# A nanobody against a ribonuclease P protein, swap by swap

The target is the protein component of ribonuclease P from Propionibacteriales, possibly just one domain of it. Ribonuclease P trims the 5′ ends of precursor tRNAs. The site in question combines two helical stretches with neighbouring loops.

Target sequence: MLPASHRLSSAADFQLAVRRGRRAGGPLVVVHLVTPNVDKATSSFSDPGFTDPVRVGFVVSRAVGPAVTRNRVKRRLRHLMRERVASLPVGSLVVVRAMSGAAGATYRDLGEALDRCLGRVVSS

Starting nanobody: EVQLVESGGGLVQAGGSLGLSCSASGLSIRYKNMGWYRQAPGKQREFVARIEAFGGPDYADTVKGRFTISRDNAKNTVYLQMNSLKPEDTAVYYCSSYYGDRVLYWGQGTLVTVSS

Predicted starting complex, target first:
Amino acid sequence: MLPASHRLSSAADFQLAVRRGRRAGGPLVVVHLVTPNVDKATSSFSDPGFTDPVRVGFVVSRAVGPAVTRNRVKRRLRHLMRERVASLPVGSLVVVRAMSGAAGATYRDLGEALDRCLGRVVSS
Amino acid sequence: EVQLVESGGGLVQAGGSLGLSCSASGLSIRYKNMGWYRQAPGKQREFVARIEAFGGPDYADTVKGRFTISRDNAKNTVYLQMNSLKPEDTAVYYCSSYYGDRVLYWGQGTLVTVSS
Repeated sequence: MLPASHRLSSAADFQLAVRRGRRAGGPLVVVHLVTPNVDKATSSFSDPGFTDPVRVGFVVSRAVGPAVTRNRVKRRLRHLMRERVASLPVGSLVVVRAMSGAAGATYRDLGEALDRCLGRVVSS
Repeated sequence: EVQLVESGGGLVQAGGSLGLSCSASGLSIRYKNMGWYRQAPGKQREFVARIEAFGGPDYADTVKGRFTISRDNAKNTVYLQMNSLKPEDTAVYYCSSYYGDRVLYWGQGTLVTVSS
């Protein structure tokens, strides 16, 4: 389970990630990533305003299905992100959006789609 | 128990090449940021290279273009290919796993000696 310290709960931060973040996606998930604003790519991650852990928010599209299905998909994505947050830049804001294909996808398929998206938004 | 075990160190002539491996146990490297550091006799341990789970590699300026870090997640192993070696590259090389700017685990090290 993703710890509370890694949970994004602010509407403003959700909007920031969606509007200003780098985006990658497909039929299962879409990922938005905002990295801390540092002066240089090789600069320290130790800016006091950005020493907080990575925070992750989830949006599950109504196209995924009824509430039981959406809650299941959200739970799976939250679990998958638990291991992955340690690989993202410190202080990043991440929004993971479940798309219509997520309902029928296996846990492995969701993980693989998530990894592809994360690789694209981190490296872009 | 987490262990990082380096191998492949040894004696090599200047201008030569050497490949290092770091096998991890008790830790899956798939979603971890991994790195190599080195410590020459009488000097502080210094950064050599790193490879992020979802990002590209980074290198110290002193090794750019000569060293290549890579990972094989299925074998749970990180590699450092060292080409065009110089006597200044002589050091104990350590594998590492890190989060942010903090190293969480160190290997025991493998000695690389570059003779002139």

Nothing here has been measured: every structure and outcome comes from a prediction. Numbering runs sequentially along each chain, without an antibody scheme. Each design is built on and compared with the best so far, the baseline. The first baseline is the starting nanobody, which has no reliable pose on the target.

## 1. Positions 54 and 55

Swapping the binder's phenylalanine 54 to tyrosine and glycine 55 to leucine, both in CDR2, is expected to enhance affinity. A defined pose appears. Tyr54 lies against the target's Ser87, Leu88, Asp115, Leu118, Gly119 and Val122 and hydrogen-bonds to Asp115, while Leu55 covers the target's Val122 and Ser123. This largely nonpolar patch plausibly suits both, though their contributions cannot be separated here. Both swaps enter the baseline.

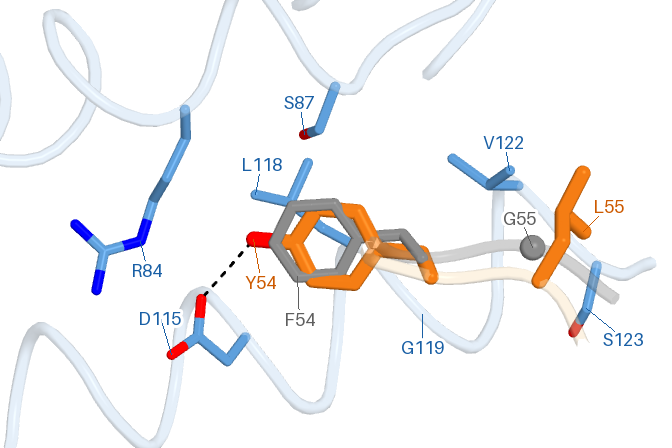
Phenylalanine 54 to tyrosine and glycine 55 to leucine, with old side chains gray, new ones orange and target residues, including Asp115, Leu118 and Val122, blue. Each close-up shows one of several predicted models, with close polar atoms joined by dashes; the text counts only contacts that most of the models share.

## 2. Position 102

Changing arginine 102 to histidine in CDR3 gives a predicted loss. Arg102 has no lasting contact with the target, yet with histidine the pose becomes uncertain. The contacts offer no explanation, and arginine stays.

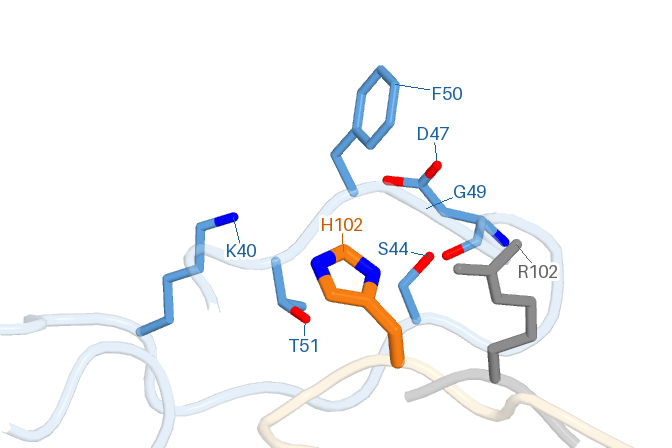
Arginine 102 to histidine, shown with the target's Asp47, Phe50 and Thr51.

## 3. Position 53

The swap of alanine 53 to valine in CDR2 is far superior by the score. Alanine only grazes the target's Ser87, whereas valine packs against it, and the binder's Tyr31 now rests on the target's Asp115. Two extra methyl groups probably fill a small gap and help seat the neighbouring loop. Val53 is carried forward.

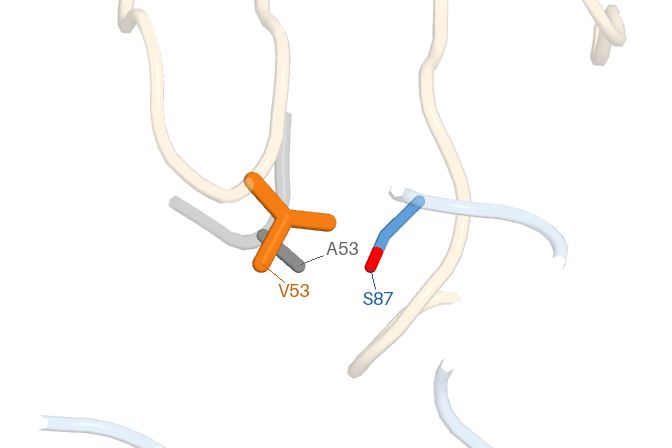
Alanine 53 to valine beside the target's Ser87.

## 4. Positions 31 and 55

Together, tyrosine 31 to asparagine in CDR1 and leucine 55 to asparagine in CDR2 bring a large predicted loss. In the baseline, Tyr31 lies across the target's Glu83, Arg84 and Asp115, hydrogen-bonding to the latter two, and Leu55 covers Val122 and Ser123. With two small amides instead, no dependable pose remains. Lost packing is a likely cause, but either swap could be responsible, and neither is kept.

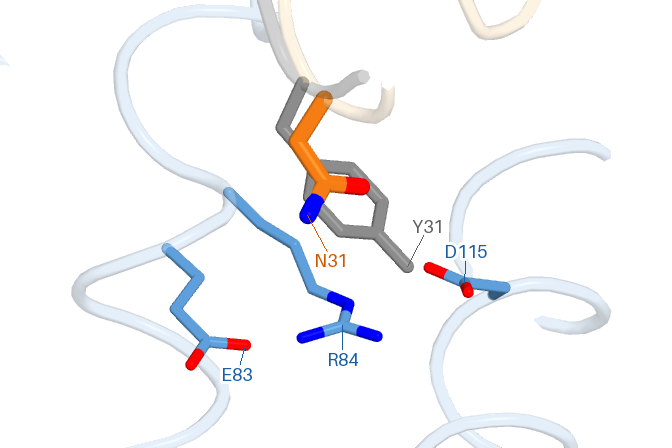
Tyrosine 31 to asparagine, with the target's Glu83, Arg84 and Asp115.

## 5. Position 31

For tyrosine 31 to glutamine alone, the predicted effect is negative. Glutamine still leans on the target's Arg84 but gives up Glu83, Asp115 and both hydrogen bonds. A new bond from the binder's Lys32 to the target's Glu83 backbone does not make up the difference. A flexible amide seems a poor substitute for a broad ring, so tyrosine remains.

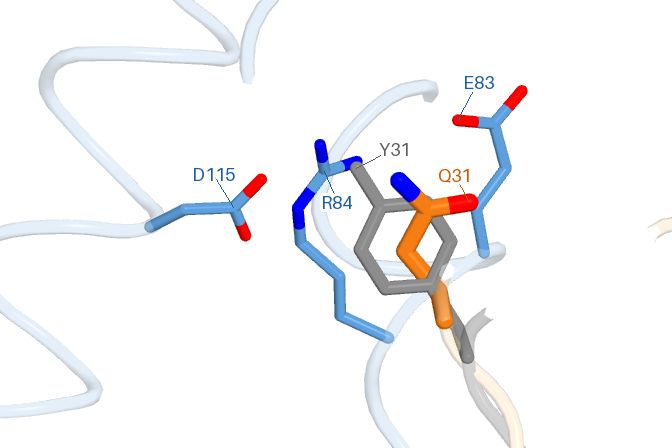
Tyrosine 31 to glutamine, alongside Glu83, Arg84 and Asp115 of the target.

## 6. Position 54

Replacing tyrosine 54 with aspartate is expected to reduce affinity sharply. Tyrosine spans the target's patch from Leu88 to Val122 and bonds to Asp115; with aspartate, the binder cannot be placed with confidence. A short carboxylate would cover little of that surface and bring negative charge close to Asp115. The swap is dropped.

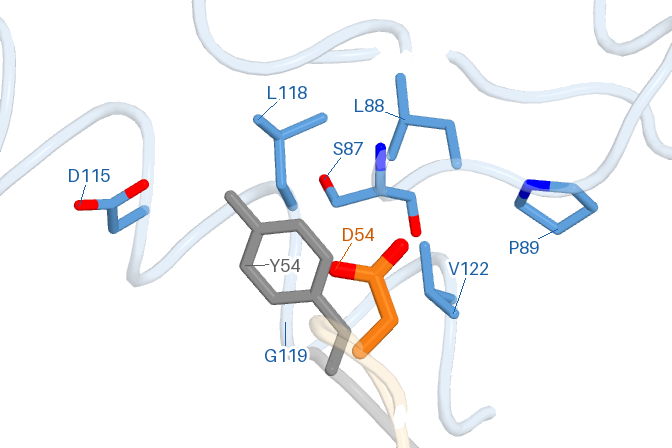
Tyrosine 54 to aspartate, laid onto the earlier design's pose, with the target's Leu88, Asp115, Leu118 and Val122.

## 7. Position 101

Aspartate 101 to asparagine, in CDR3, yields a predicted gain. Aspartate makes no persistent contact, while asparagine brushes the target's Phe45, Ser46, Asp47, Phe50 and Thr51. Elsewhere, the binder's Asn33 now packs on the target's Ser87 and hydrogen-bonds to its backbone, and the binder's Tyr99 bonds to the target's Asp52 backbone. Removing a negative charge may let CDR3 settle nearer this acidic loop. This design becomes the baseline.

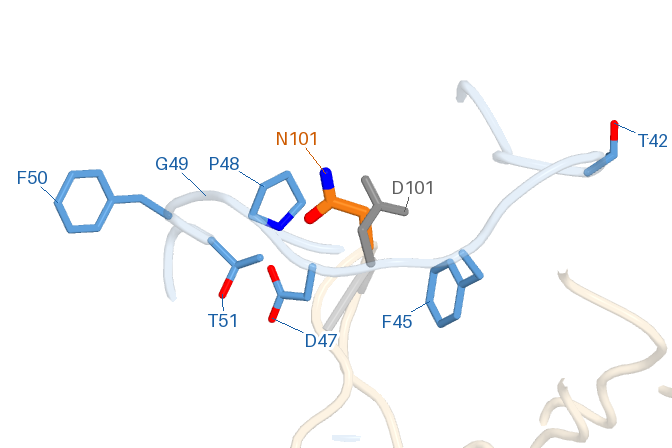
Aspartate 101 to asparagine, with the target's Phe45, Asp47, Phe50 and Thr51.

## 8. Position 53

With valine 53 changed to tyrosine, the design is inferior by the score. The ring trades valine's contact with the target's Ser87 for packing and a hydrogen bond at Asp115. Meanwhile the binder's Tyr31 loses its hold on Asp115, and Asn33 its bond to the Ser87 backbone. Tyrosine appears too large here, gaining contacts at its neighbours' expense. Valine is retained.

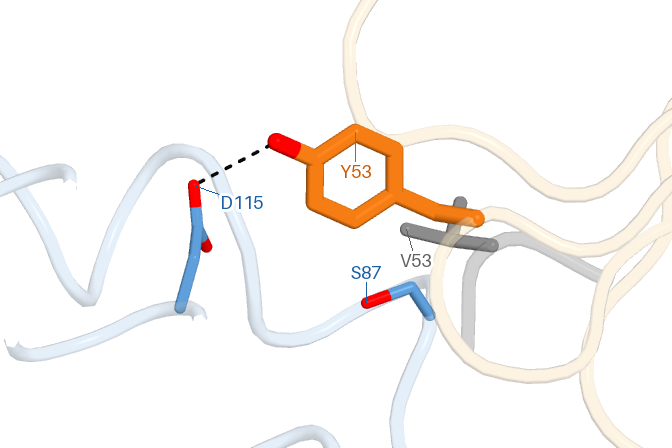
Valine 53 to tyrosine, with Ser87 and Asp115 of the target.

## 9. Position 54

Tyrosine 54 to isoleucine produces a large predicted loss. Isoleucine keeps the target's Leu118 and Val122 but lets go of Ser87, Leu88, Gly119 and Asp115, hydrogen bond included. The binder's Tyr31 also loses Asp115, and Asn33 its backbone bond to Ser87. Hydrophobicity alone is evidently insufficient; as with aspartate, the side chain probably lacks tyrosine's reach and flat face. Tyr54 stays.

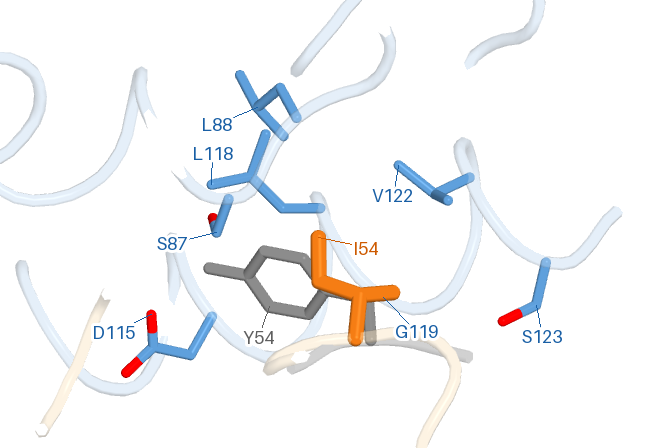
Tyrosine 54 to isoleucine, shown with the target's Leu88, Asp115, Leu118 and Val122.

## 10. Position 30

The predicted effect of arginine 30 to histidine, in CDR1, is negative. Arginine makes glancing contact with the target's Asp115, and histidine has no regular partner. A long, positive side chain may help near that carboxylate, although so light a contact is thin evidence. The baseline is unchanged.

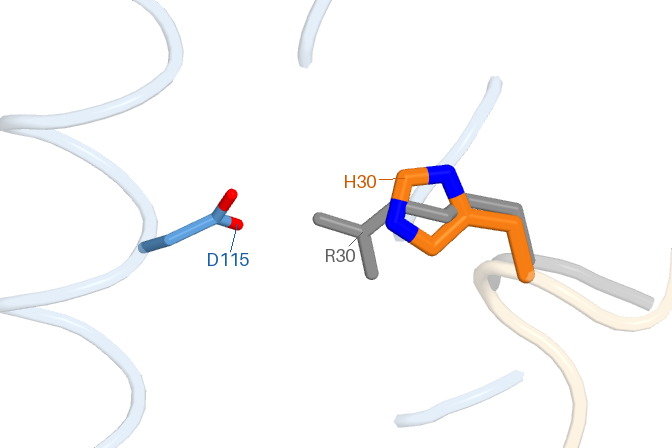
Arginine 30 to histidine, with the target's Asp115.

## 11. Positions 55 and 102

Combining leucine 55 to alanine with arginine 102 to histidine is expected to reduce affinity. Alanine no longer reaches the target's Val122 and Ser123. Arg102 skims the target's Phe45 and Thr51 in this baseline, whereas histidine packs against Pro48 and Thr51. Losing leucine's nonpolar cover could matter, but histidine alone was unfavorable earlier, so the cost cannot be assigned. Both swaps are discarded.

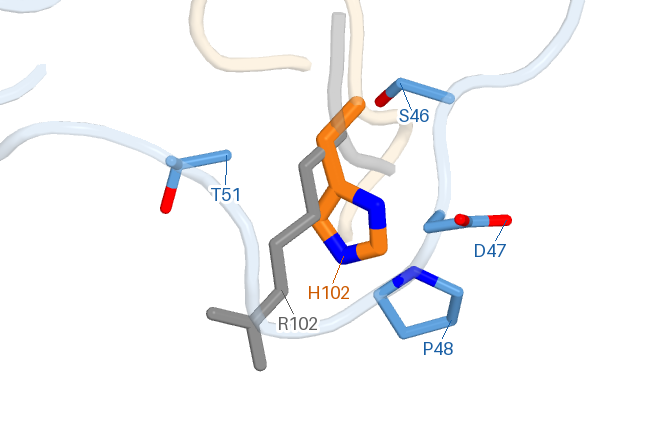
Arginine 102 to histidine, with the target's Asp47, Pro48 and Thr51.

## 12. Position 100

Swapping glycine 100 to arginine in CDR3 leaves the design far inferior by the score. Glycine just meets the target's Val90, and arginine packs on both Pro53 and Val90. However, the binder's Tyr99 loses its hydrogen bonds to the target backbone at Asp52 and Val54, and Asn33 its bond at Ser87. The loop probably needs glycine's small size or flexibility to lie close, and glycine is kept.

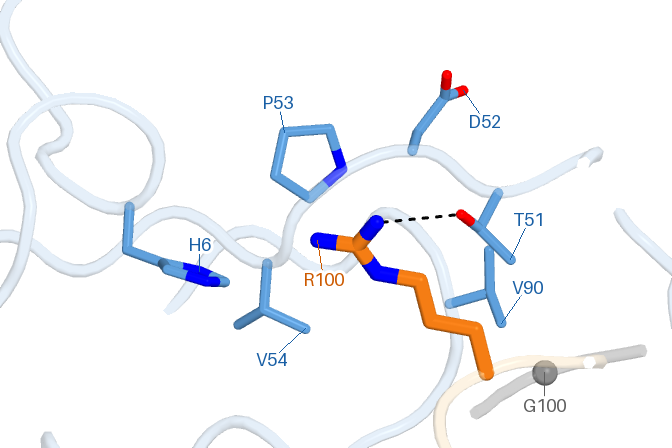
Glycine 100 to arginine, alongside the target's Asp52, Pro53, Val54 and Val90.

## 13. Positions 58 and 102

Aspartate 58 to asparagine in CDR2, paired with arginine 102 to histidine, comes out as a predicted loss. Neither residue at 58 engages the target consistently. His102 replaces arginine's light contacts with packing on the target's Thr51 and a hydrogen bond to the Pro48 backbone, while the binder's Tyr99 loses its bond to the target's Gly91 backbone. Histidine has featured in three unfavorable designs, but the swap at 58 may also contribute. Neither is adopted.

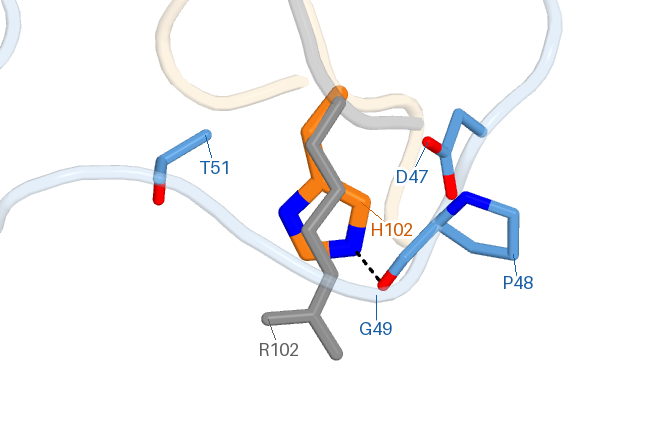
Arginine 102 to histidine, with Pro48, Gly49 and Thr51 of the target.

## 14. Position 98

Changing tyrosine 98 to isoleucine in CDR3 is expected to reduce affinity. Both residues make only marginal contact with the target's Ala86, so the effect looks indirect. The binder's Tyr99 loses its packing on the target's Val54 and its bond to the Gly91 backbone, and Asn33 loses its bond to Ser87. The ring may brace these neighbours, and it stays.

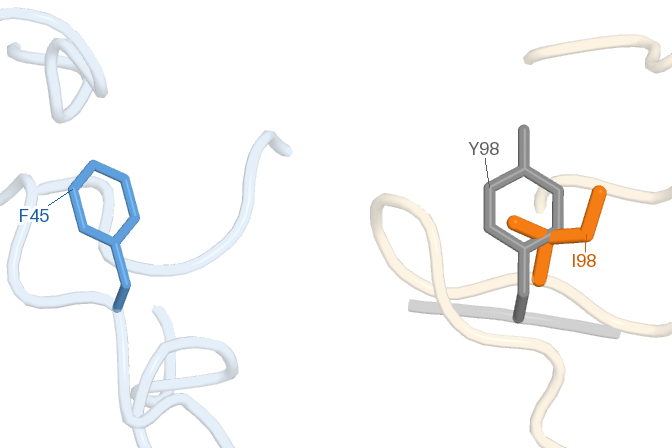
Tyrosine 98 to isoleucine, with the target's Phe45.

## 15. Position 102

Arginine 102 to lysine leaves predicted affinity essentially unchanged. Arginine brushes the target's Phe45 and Thr51, and lysine brushes Gly49 and Thr51. Since lysine is tolerated and the mostly neutral histidine is disfavored, positive charge near this acidic loop may matter more than close packing. The baseline keeps arginine.

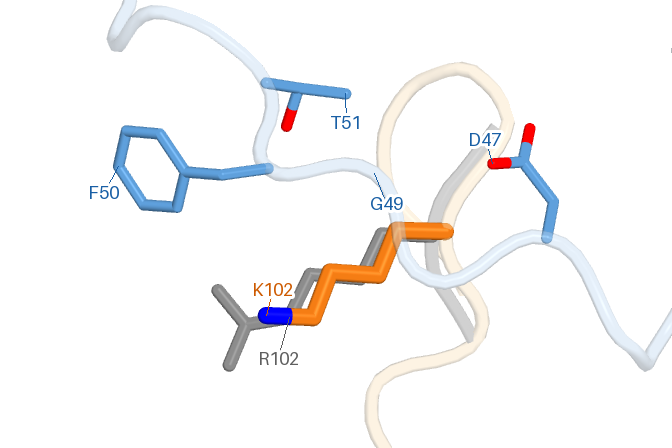
Arginine 102 to lysine, shown with the target's Asp47, Gly49 and Thr51.

## 16. Position 31

For tyrosine 31 to glycine, the predicted effect is strongly negative. The side chain that bridges the target's Glu83, Arg84 and Asp115 is gone, and the pose is no longer secure. Glycine fares worse than glutamine did, perhaps because it preserves no side-chain packing and loosens CDR1. The swap is rejected.

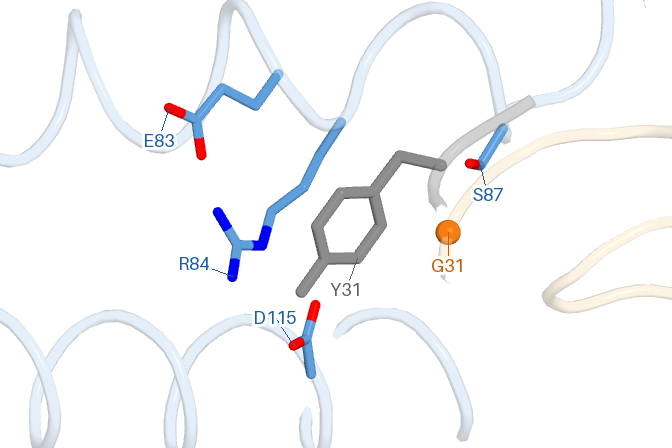
Tyrosine 31 to glycine, with the target's Glu83, Arg84, Ser87 and Asp115.

## 17. Position 31

Tyrosine 31 to phenylalanine is about level with the baseline by the score. Phenylalanine still packs on the target's Glu83 and Arg84, though it loses Asp115 and both hydrogen bonds. Set beside glutamine and glycine, this suggests that the ring does most of the work, possibly by stacking against arginine, and that the hydroxyl is dispensable. Tyr31 remains in the baseline.

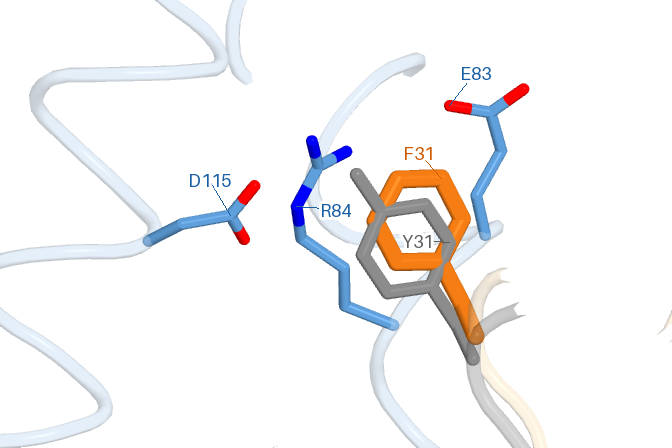
Tyrosine 31 to phenylalanine, beside the target's Glu83, Arg84 and Asp115.

## What this target wants

The best overall is design 7, carrying Val53, Tyr54, Leu55 and Asn101. It is far superior to the start by the score, and its predicted interface is moderately confident.

Final nanobody: EVQLVESGGGLVQAGGSLGLSCSASGLSIRYKNMGWYRQAPGKQREFVARIEVYLGPDYADTVKGRFTISRDNAKNTVYLQMNSLKPEDTAVYYCSSYYGNRVLYWGQGTLVTVSS

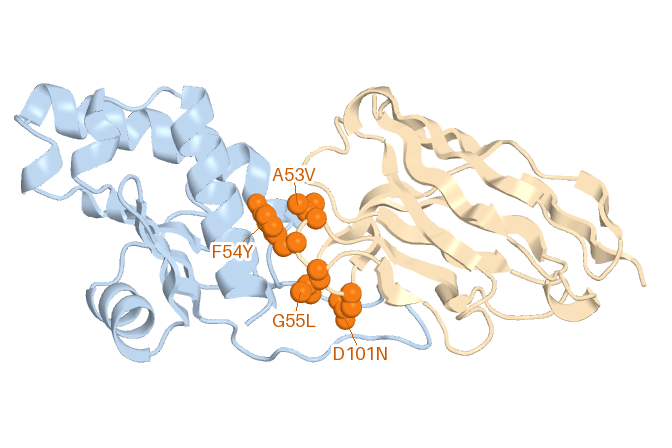
The whole final complex, with the target pale blue, the binder pale orange and side chains that differ from the start as orange spheres.

On the helical side, the predictions favor two aromatic anchors in the binder: tyrosine or phenylalanine at 31 against the target's Glu83 and Arg84, and tyrosine at 54 across Leu88, Leu118 and Val122, bonded to Asp115. Valine at 53 fits the target's Ser87 better than alanine or tyrosine, and the binder's Asn33 holds the backbone there. Leu55 extends the nonpolar contact to Val122, although it is never varied alone.

On the loop side, the binder's Tyr99 hydrogen-bonds to the target backbone at Asp52, Val54 and Gly91, while framework Tyr37 and CDR3 Val103 rest on the target's Phe45. These three binder positions are untested. Around them, the predictions favor tyrosine at 98, glycine at 100, neutral asparagine at 101 and arginine or lysine at 102.

They argue against nonaromatic residues at 31 and 54, negative charge at 54 or 101, histidine at 30 or 102, and large side chains at 53 or 100, where new contacts come at the cost of existing hydrogen bonds.